Design review: a nanobody against the conjugal transfer protein TraF

The target is the conjugal transfer protein TraF from the Asgard group; the chain shown may be one domain of it. Both the interfaces and the binding outcomes here are computed: a scoring model judged structures that were themselves model-generated, and nothing was measured. Residues are numbered sequentially along each chain, not by an antibody scheme.

Target sequence: MLEWISQDIFPNFIRMNENVIAYFYSPQCGACKFQTPVLEQITSIFGNKIHIGQIDVMTNNRLAMEYGITATPTLMFFKKGKKVRFKFKGNRVDRLLGAQDFNRLRGVVNFLINMKII

Starting nanobody: EVQLVESGGGLVQPGGSLRLSCAASGVTLRPVAMGWFRQAPGKGREFVATHIISSGGDRTNYADSVKGRFTISRDNAGNSVYLQMNSLRAEDTAVYYCLFVLEDPSRGGMNYLYWGQGTQVTVSS

Structure prediction before any mutation:
């Protein structure tokens, strides 16, 4: 259910899908081994309401640099083609660093699905 | 703290060879991958070669444009990665950057990306 997204396809991926998680991943990433199954569980529960693109930072470096990705896993969120900022642990952020557990991601995904773009 | 220094760039004629080196210092985390990337004038940085360290055997991957001409390798004795570039062409002219990917087990196994400063390769007759 996770889609492998190249840097060339990524602009269309975020434009064509209302709610997107960009999952920046790297080979041999220990934290990614935990993050991937959680994201697959998210897709199972939310279905077509969320689209998750998996991006290998080693082979898609131009995209990783464009978004300032310096660590993996990193999750970024898009609503109707626009990068989302949200409140996380009392701060406004545009990404989540490190592996996130299911309950936390479920909350963020519910927020993403129900938010309105001004 | 982590410092990457590329060397071995320069001017070479078409069909020639160069060997790039990248030495890492200040490394306290475990290397899990290394790579070479390049940026030609007026273009975005592009993938050239990656070397994935694995207990089941290291894996290498190459951009189609360099397959059969370039070889990535690493030093068993140190924190270095190399790029052997053979049969060089004008389109290989670029700044070449090395990448180290380091894992921090104390942060749940997060990977961190470190870039070198770049070394110029110019292929011109």
């Amino acid at each position: 259910m996770l889609e492998w997204i190249s840097q060339d396809i990524f602009p269309n991926f975020i434009r064509m899908n209302e709610n997107v998680i960009a999952y920046f991943y790297s080979p041999q990433c220990g934290a990614c081994k935990f993050q991937t199954p959680v994201l697959e569980q998210i897709t199972s529960i939310f279905g077509n309401k969320i689209h998750i693109g998996q991006i290998d930072v080693m082979t898609n470096n131009r995209l990783a640099m464009e978004y300032g990705i310096t660590a993996t896993p990193t999750l970024m969120f898009f609503k109707k083609g626009k990068k989302v900022r949200f409140k996380f642990k009392g701060n406004r952020v545009d990404r989540l660093l490190g592996a996130q557990d299911f309950n936390r991601l479920r909350g963020v995904v519910n927020f993403l699905i129900n938010m309105k773009i001004i | 703290e982590v410092q990457l220094v590329e060397s071995g760039g320069g001017l070479v004629q078409p069909g020639g060879s160069l060997r790039l080196s990248c030495a890492a210092s200040g490394v306290t985390l475990r290397p899990v991958a290394m790579g070479w990337f390049r940026q030609a004038p007026g273009k975005g940085r592009e993938f050239v070669a990656t070397h994935i360290i694995s207990s089941g055997g290291d894996r290498t991957n190459y951009a189609d444009s360099v397959k059969g001409r370039f070889t990535i390798s690493r030093d068993n004795a140190g924190n270095s990665v190399y790029l052997q570039m053979n049969s060089l062409r004008a389109e290989d002219t670029a700044v070449y950057y090395c990448l180290f990917v380091l894992e921090d087990p104390s942060r749940g196994g997060m990977n961190y990306l470190y870039w070198g400063q770049g070394t110029q390769v110019t292929v011109s007759s």

1. Mutant L99→Y + L113→I, both in the binder's CDR3; target binding is predicted to be enhanced, and both mutations are carried forward. L99 only packs against the target's M58. Y99 keeps that packing and adds a side-chain H-bond to the backbone of M58. I113 still covers the target's V57 and T70, reaches A71 as well, and keeps its backbone pairing with T70. The new tyrosine H-bond may help, but the two changes came together and cannot be credited separately.

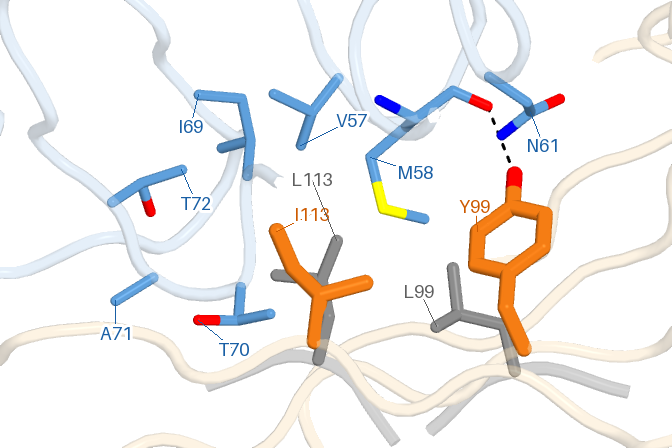
L99→Y + L113→I, with the old side chains in gray, the new ones in orange and target residues, including V57, M58, T70 and A71, in blue. Only one of the repeated predictions is pictured each time, with dashes for its possible hydrogen bonds; the description keeps to bonds found in a majority of the models.

2. The effect of V32→L (CDR1) + Y112→N (CDR3) on binding is predicted to be strongly detrimental, so the best design so far stands. L32 still packs on the target's Q28, as V32 did. Y112 lays an aromatic ring on A71, whereas N112 makes only marginal contact with T70 and A71. Binder residue I52 also loses its packing on P27 and Q28. A small polar side chain probably covers A71 less well than tyrosine, though the pair leaves the blame shared.

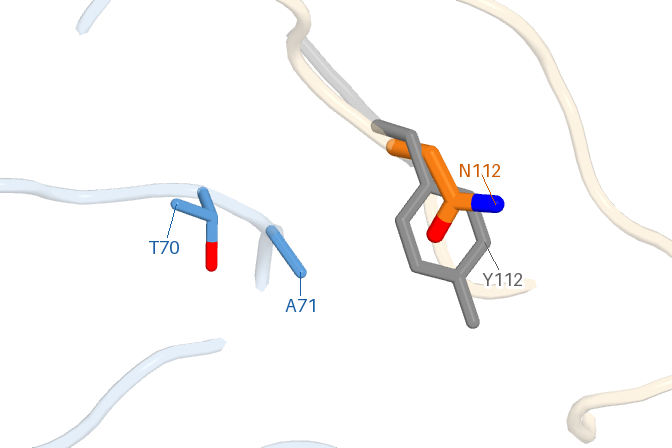
Y112→N beside target residues T70 and A71.

3. Introducing N111→Y + I113→S into CDR3 is predicted to lower the binder's affinity for the target by a large margin; neither mutation is kept. In the best design so far, N111 H-bonds to S26 and to the backbone of P27, packs on C29 and pairs backbone to backbone with T72, while I113 fills the area around V57, T70 and A71. With both replaced, the model settles on no reliable placement, so there are no new contacts to read and no way to say which mutation matters more.

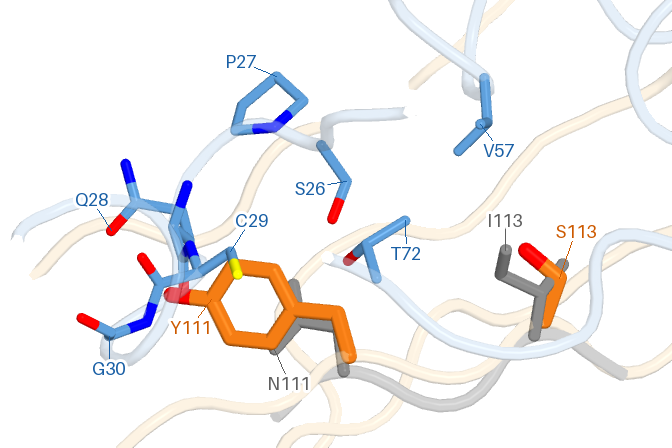
N111→Y + I113→S laid onto the earlier design's pose, near target residues S26, C29, V57 and T72.

4. Mutant I113→V, a single change in CDR3; target binding is predicted to be diminished, and isoleucine stays. The backbone H-bond with the target's T70 survives, but the side chain's packing on V57, T70 and A71 is gone. Valine is just one carbon smaller, so the likely reason is that it fills this greasy spot less completely.

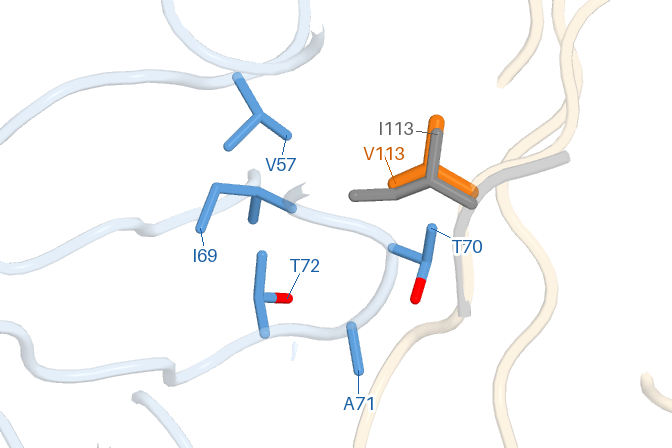
I113→V near target residues V57, T70 and A71.

5. The effect of R107→A on binding is predicted to be neutral, and the best design so far is left as it was. R107 sits in CDR3 but has no steady contact with the target, and neither does A107. Binder residue I52 picks up packing on M58, with no visible benefit. An arginine that touches nothing probably has little to lose.

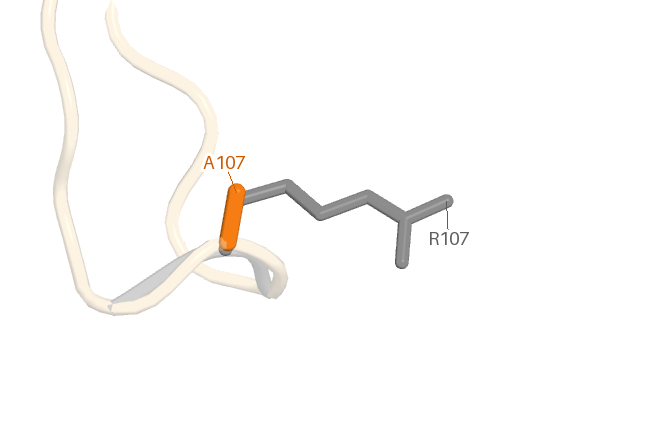
R107→A, with no target residue close enough to be drawn.

6. Introducing A33→M into CDR1 is predicted to lower the binder's affinity for the target substantially; alanine is retained. A33 packs on the target's M58. M33 keeps that contact and adds Q28, and the binder's W115 gains packing on N61. The contacts therefore do not explain the loss. Methionine is much larger than alanine, so crowding is possible, but that is only a guess.

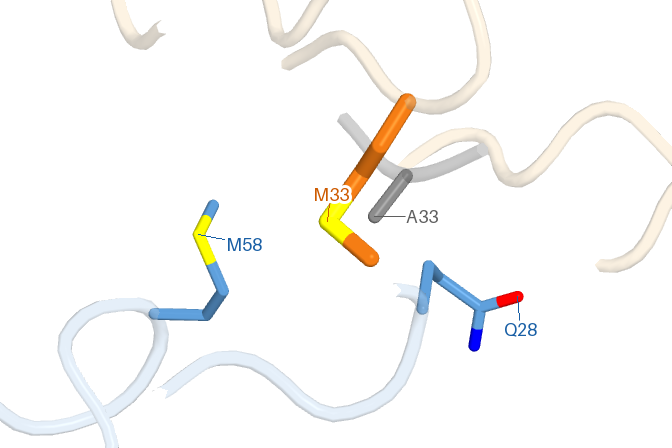
A33→M near target residues Q28 and M58.

7. Mutant I53→W (CDR2) + Y99→G (CDR3); target binding is predicted to be greatly diminished, and neither mutation is carried forward. I53 makes only a marginal contact with the target's Q28; W53 forms an H-bond to Q28 through its own backbone, not its ring. Y99 packs on M58 and H-bonds to its backbone, and G99 does neither. Glycine has no side chain to replace that contact, which may account for much of the loss, though W53 could contribute.

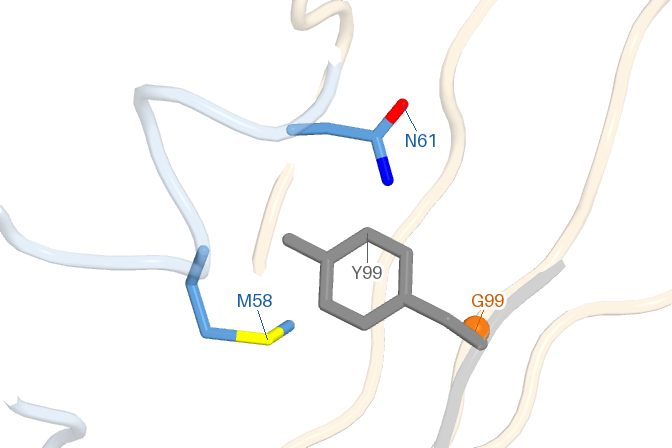
Y99→G near target residues M58 and N61.

8. The effect of I52→V + S54→K, both in CDR2, on binding is predicted to be favorable, and the pair joins the best design so far. V52 packs on the target's P27 and Q28 just as I52 did, and K54 grazes Q28 much as S54 did. Nothing in these contacts explains the gain, and the two mutations were not separated.

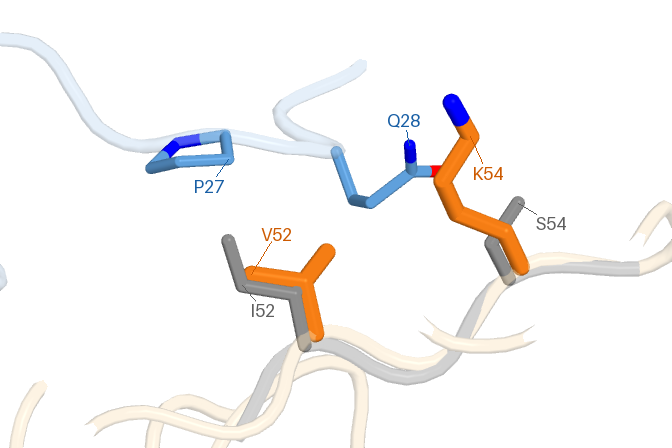
I52→V + S54→K near target residues P27 and Q28.

9. Introducing Y99→W into CDR3 is predicted to lower the binder's affinity for the target sharply; tyrosine stays. Y99 now packs on both M58 and N61, with side-chain H-bonds to N61 and to the backbone of M58. W99 keeps the packing but loses both H-bonds. Tryptophan is also bulkier, and it may simply fit this spot less well.

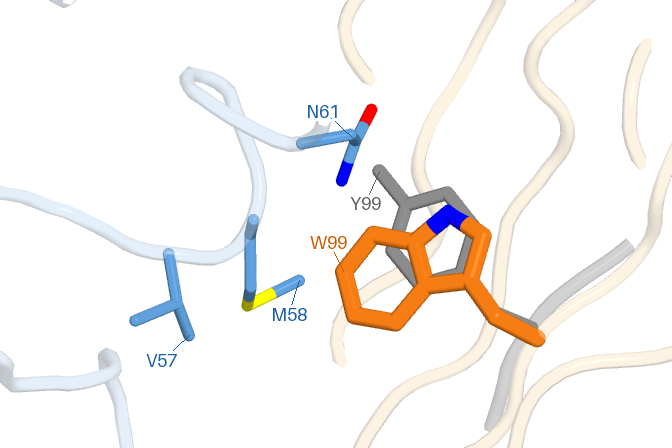
Y99→W near target residues V57, M58 and N61.

10. Mutant N111→T in CDR3; target binding is predicted to be much diminished, so asparagine is retained. T111 still packs on the target's C29 and keeps the backbone pairing with T72, but the H-bond to S26 disappears. Contacts elsewhere also go: R45 with R62, F47 with T59, and T50 with M58. Losing asparagine's polar contact with S26 is a plausible cause, though the wider losses may matter as well.

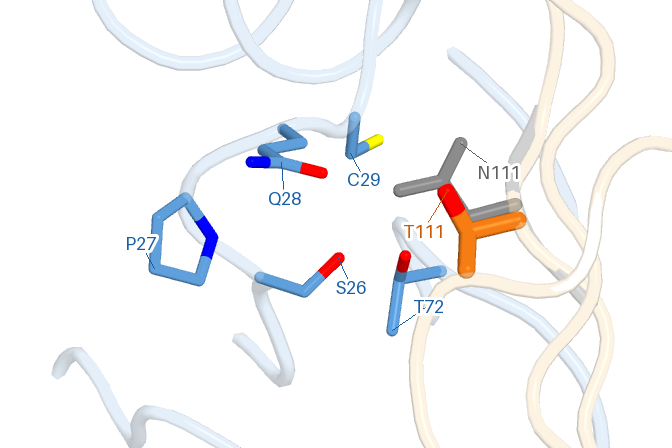
N111→T near target residues S26, C29 and T72.

11. The effect of Y99→F on binding is predicted to be neutral, and the best design so far keeps its tyrosine. F99 packs on the target's M58 but loses contact with N61 and both H-bonds. Elsewhere, V52 gains packing on M58 and K54 on Q28. Since F99 holds up without the hydroxyl, the lost H-bonds alone are unlikely to explain the poor result for W99; size is the better suspect.

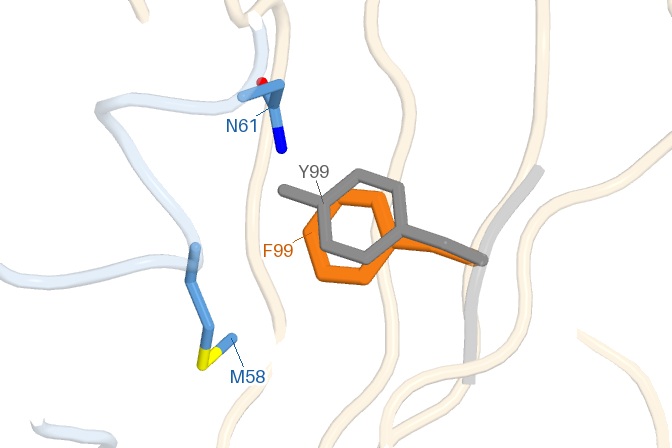
Y99→F near target residues M58 and N61.

12. Introducing T50→G (CDR2) + G109→D (CDR3) is predicted to lower the binder's affinity for the target by a wide margin, and both are dropped. T50 packs on M58; G50 has no steady contact. G109 pairs through its backbone with G30 and A31, while D109 keeps only the A31 pairing and packs on G30. V32 also lets go of Q28, and A33 of M58. Glycine's missing side chain fits the loss at position 50, but the two effects cannot be separated.

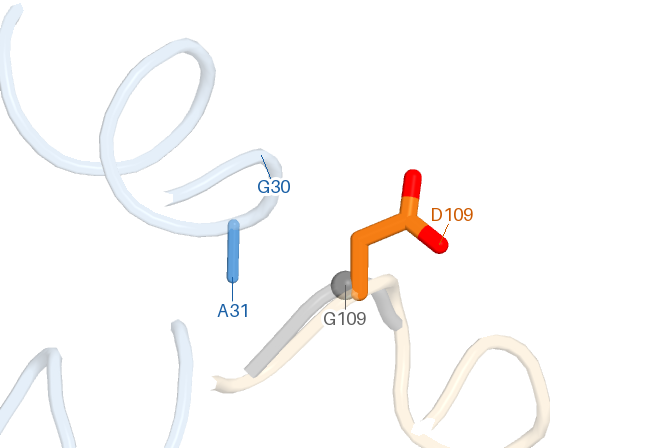
G109→D near target residues G30 and A31.

13. Mutant I113→R in CDR3; target binding is predicted to be heavily diminished, and isoleucine remains. R113 gains side-chain H-bonds to N61 and to the backbone of V57, and keeps its packing on V57 and its backbone pairing with T70. It loses the packing on T70. More H-bonds do not rescue it, probably because a charged side chain suits this largely hydrophobic patch poorly.

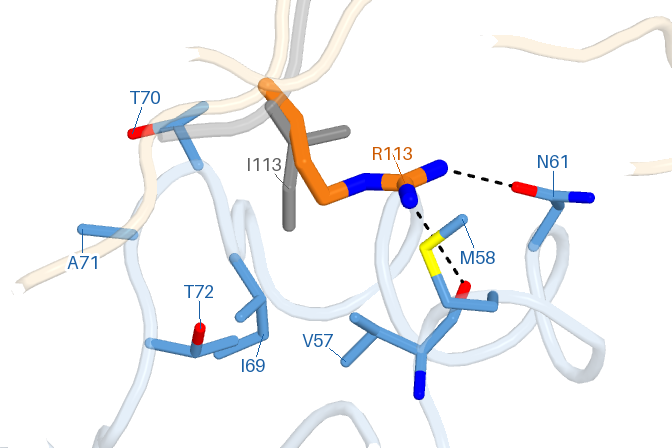
I113→R near target residues V57, N61 and T70.

14. The effect of I113→S on binding is predicted to be strongly detrimental, and the best design so far is unchanged. I113 packs on V57 and T70; with serine, the model again finds no dependable placement, so the new contacts cannot be described. Serine is small and polar, a likely poor substitute for isoleucine here. This time the mutation stands alone, so S113 is harmful without any help from position 111.

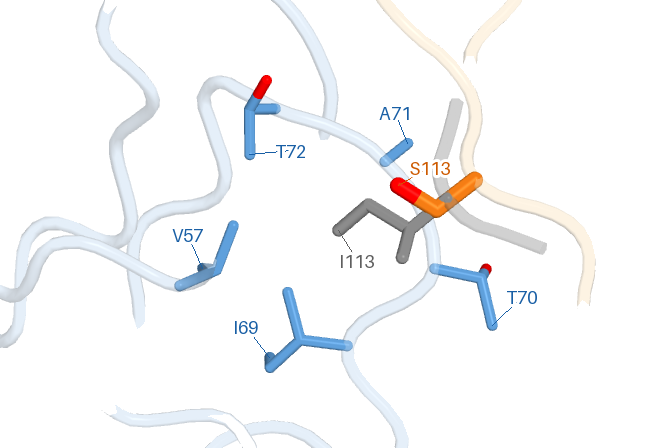
I113→S near target residues V57, I69, T70 and A71.

15. Introducing V101→L into CDR3 is predicted to raise the binder's affinity for the target, and leucine is carried forward. Both V101 and L101 pack on M58, while V32 loses its contact with Q28. The contact list does not show where the gain comes from; leucine's slightly larger hydrophobic side chain may cover M58 better.

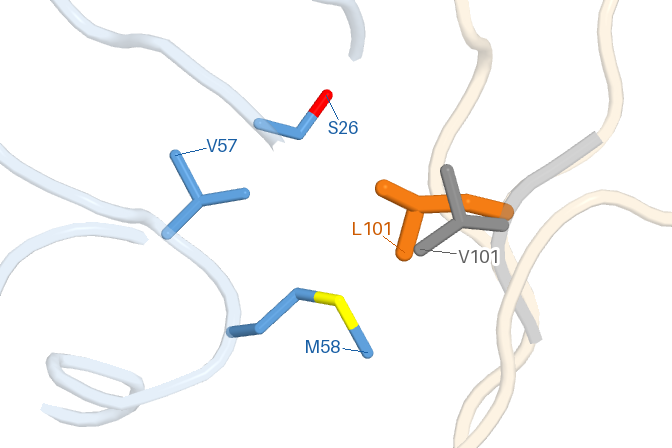
V101→L near target residues S26, V57 and M58.

The design from step 15 is the overall best, predicted to bind far better than the starting nanobody. It carries L99→Y, L113→I, I52→V, S54→K and V101→L.

Final nanobody: EVQLVESGGGLVQPGGSLRLSCAASGVTLRPVAMGWFRQAPGKGREFVATHVIKSGGDRTNYADSVKGRFTISRDNAGNSVYLQMNSLRAEDTAVYYCYFLLEDPSRGGMNYIYWGQGTQVTVSS

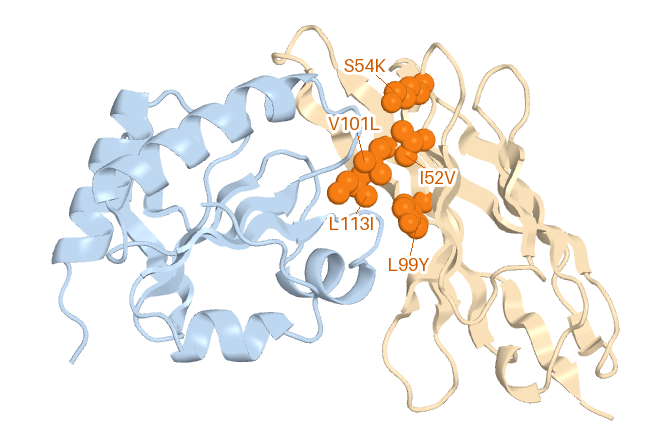
The whole final complex, with the target in pale blue, the binder in pale orange and the side chains that differ from the start as orange spheres.

What this target wants from a binder, as far as the predictions go, is a well-fitted CDR3 supported by small contacts from CDR1 and CDR2. Position 113 is the clearest case: the patch formed by V57 and T70 favors isoleucine, with valine weaker and serine or arginine much worse. At position 99, facing M58, the predictions favor a single aromatic ring, tyrosine or phenylalanine, over tryptophan; glycine also did badly, but only alongside I53→W. Leucine is preferred to valine at 101, which also faces M58.

Position 111 favors asparagine, which can H-bond to S26; threonine is much worse. Position 33 favors alanine, and methionine is best avoided. Tyrosine at 112, threonine at 50 and glycine at 109 look worth keeping, but their replacements were tried only in pairs, so that advice is tentative. The same doubt covers V52 and K54, which are favored together without a visible reason. Position 107 appears free to vary, at least to alanine. Finally, extra contacts are no guarantee: M33 and R113 both gained some and were still predicted to bind far less well.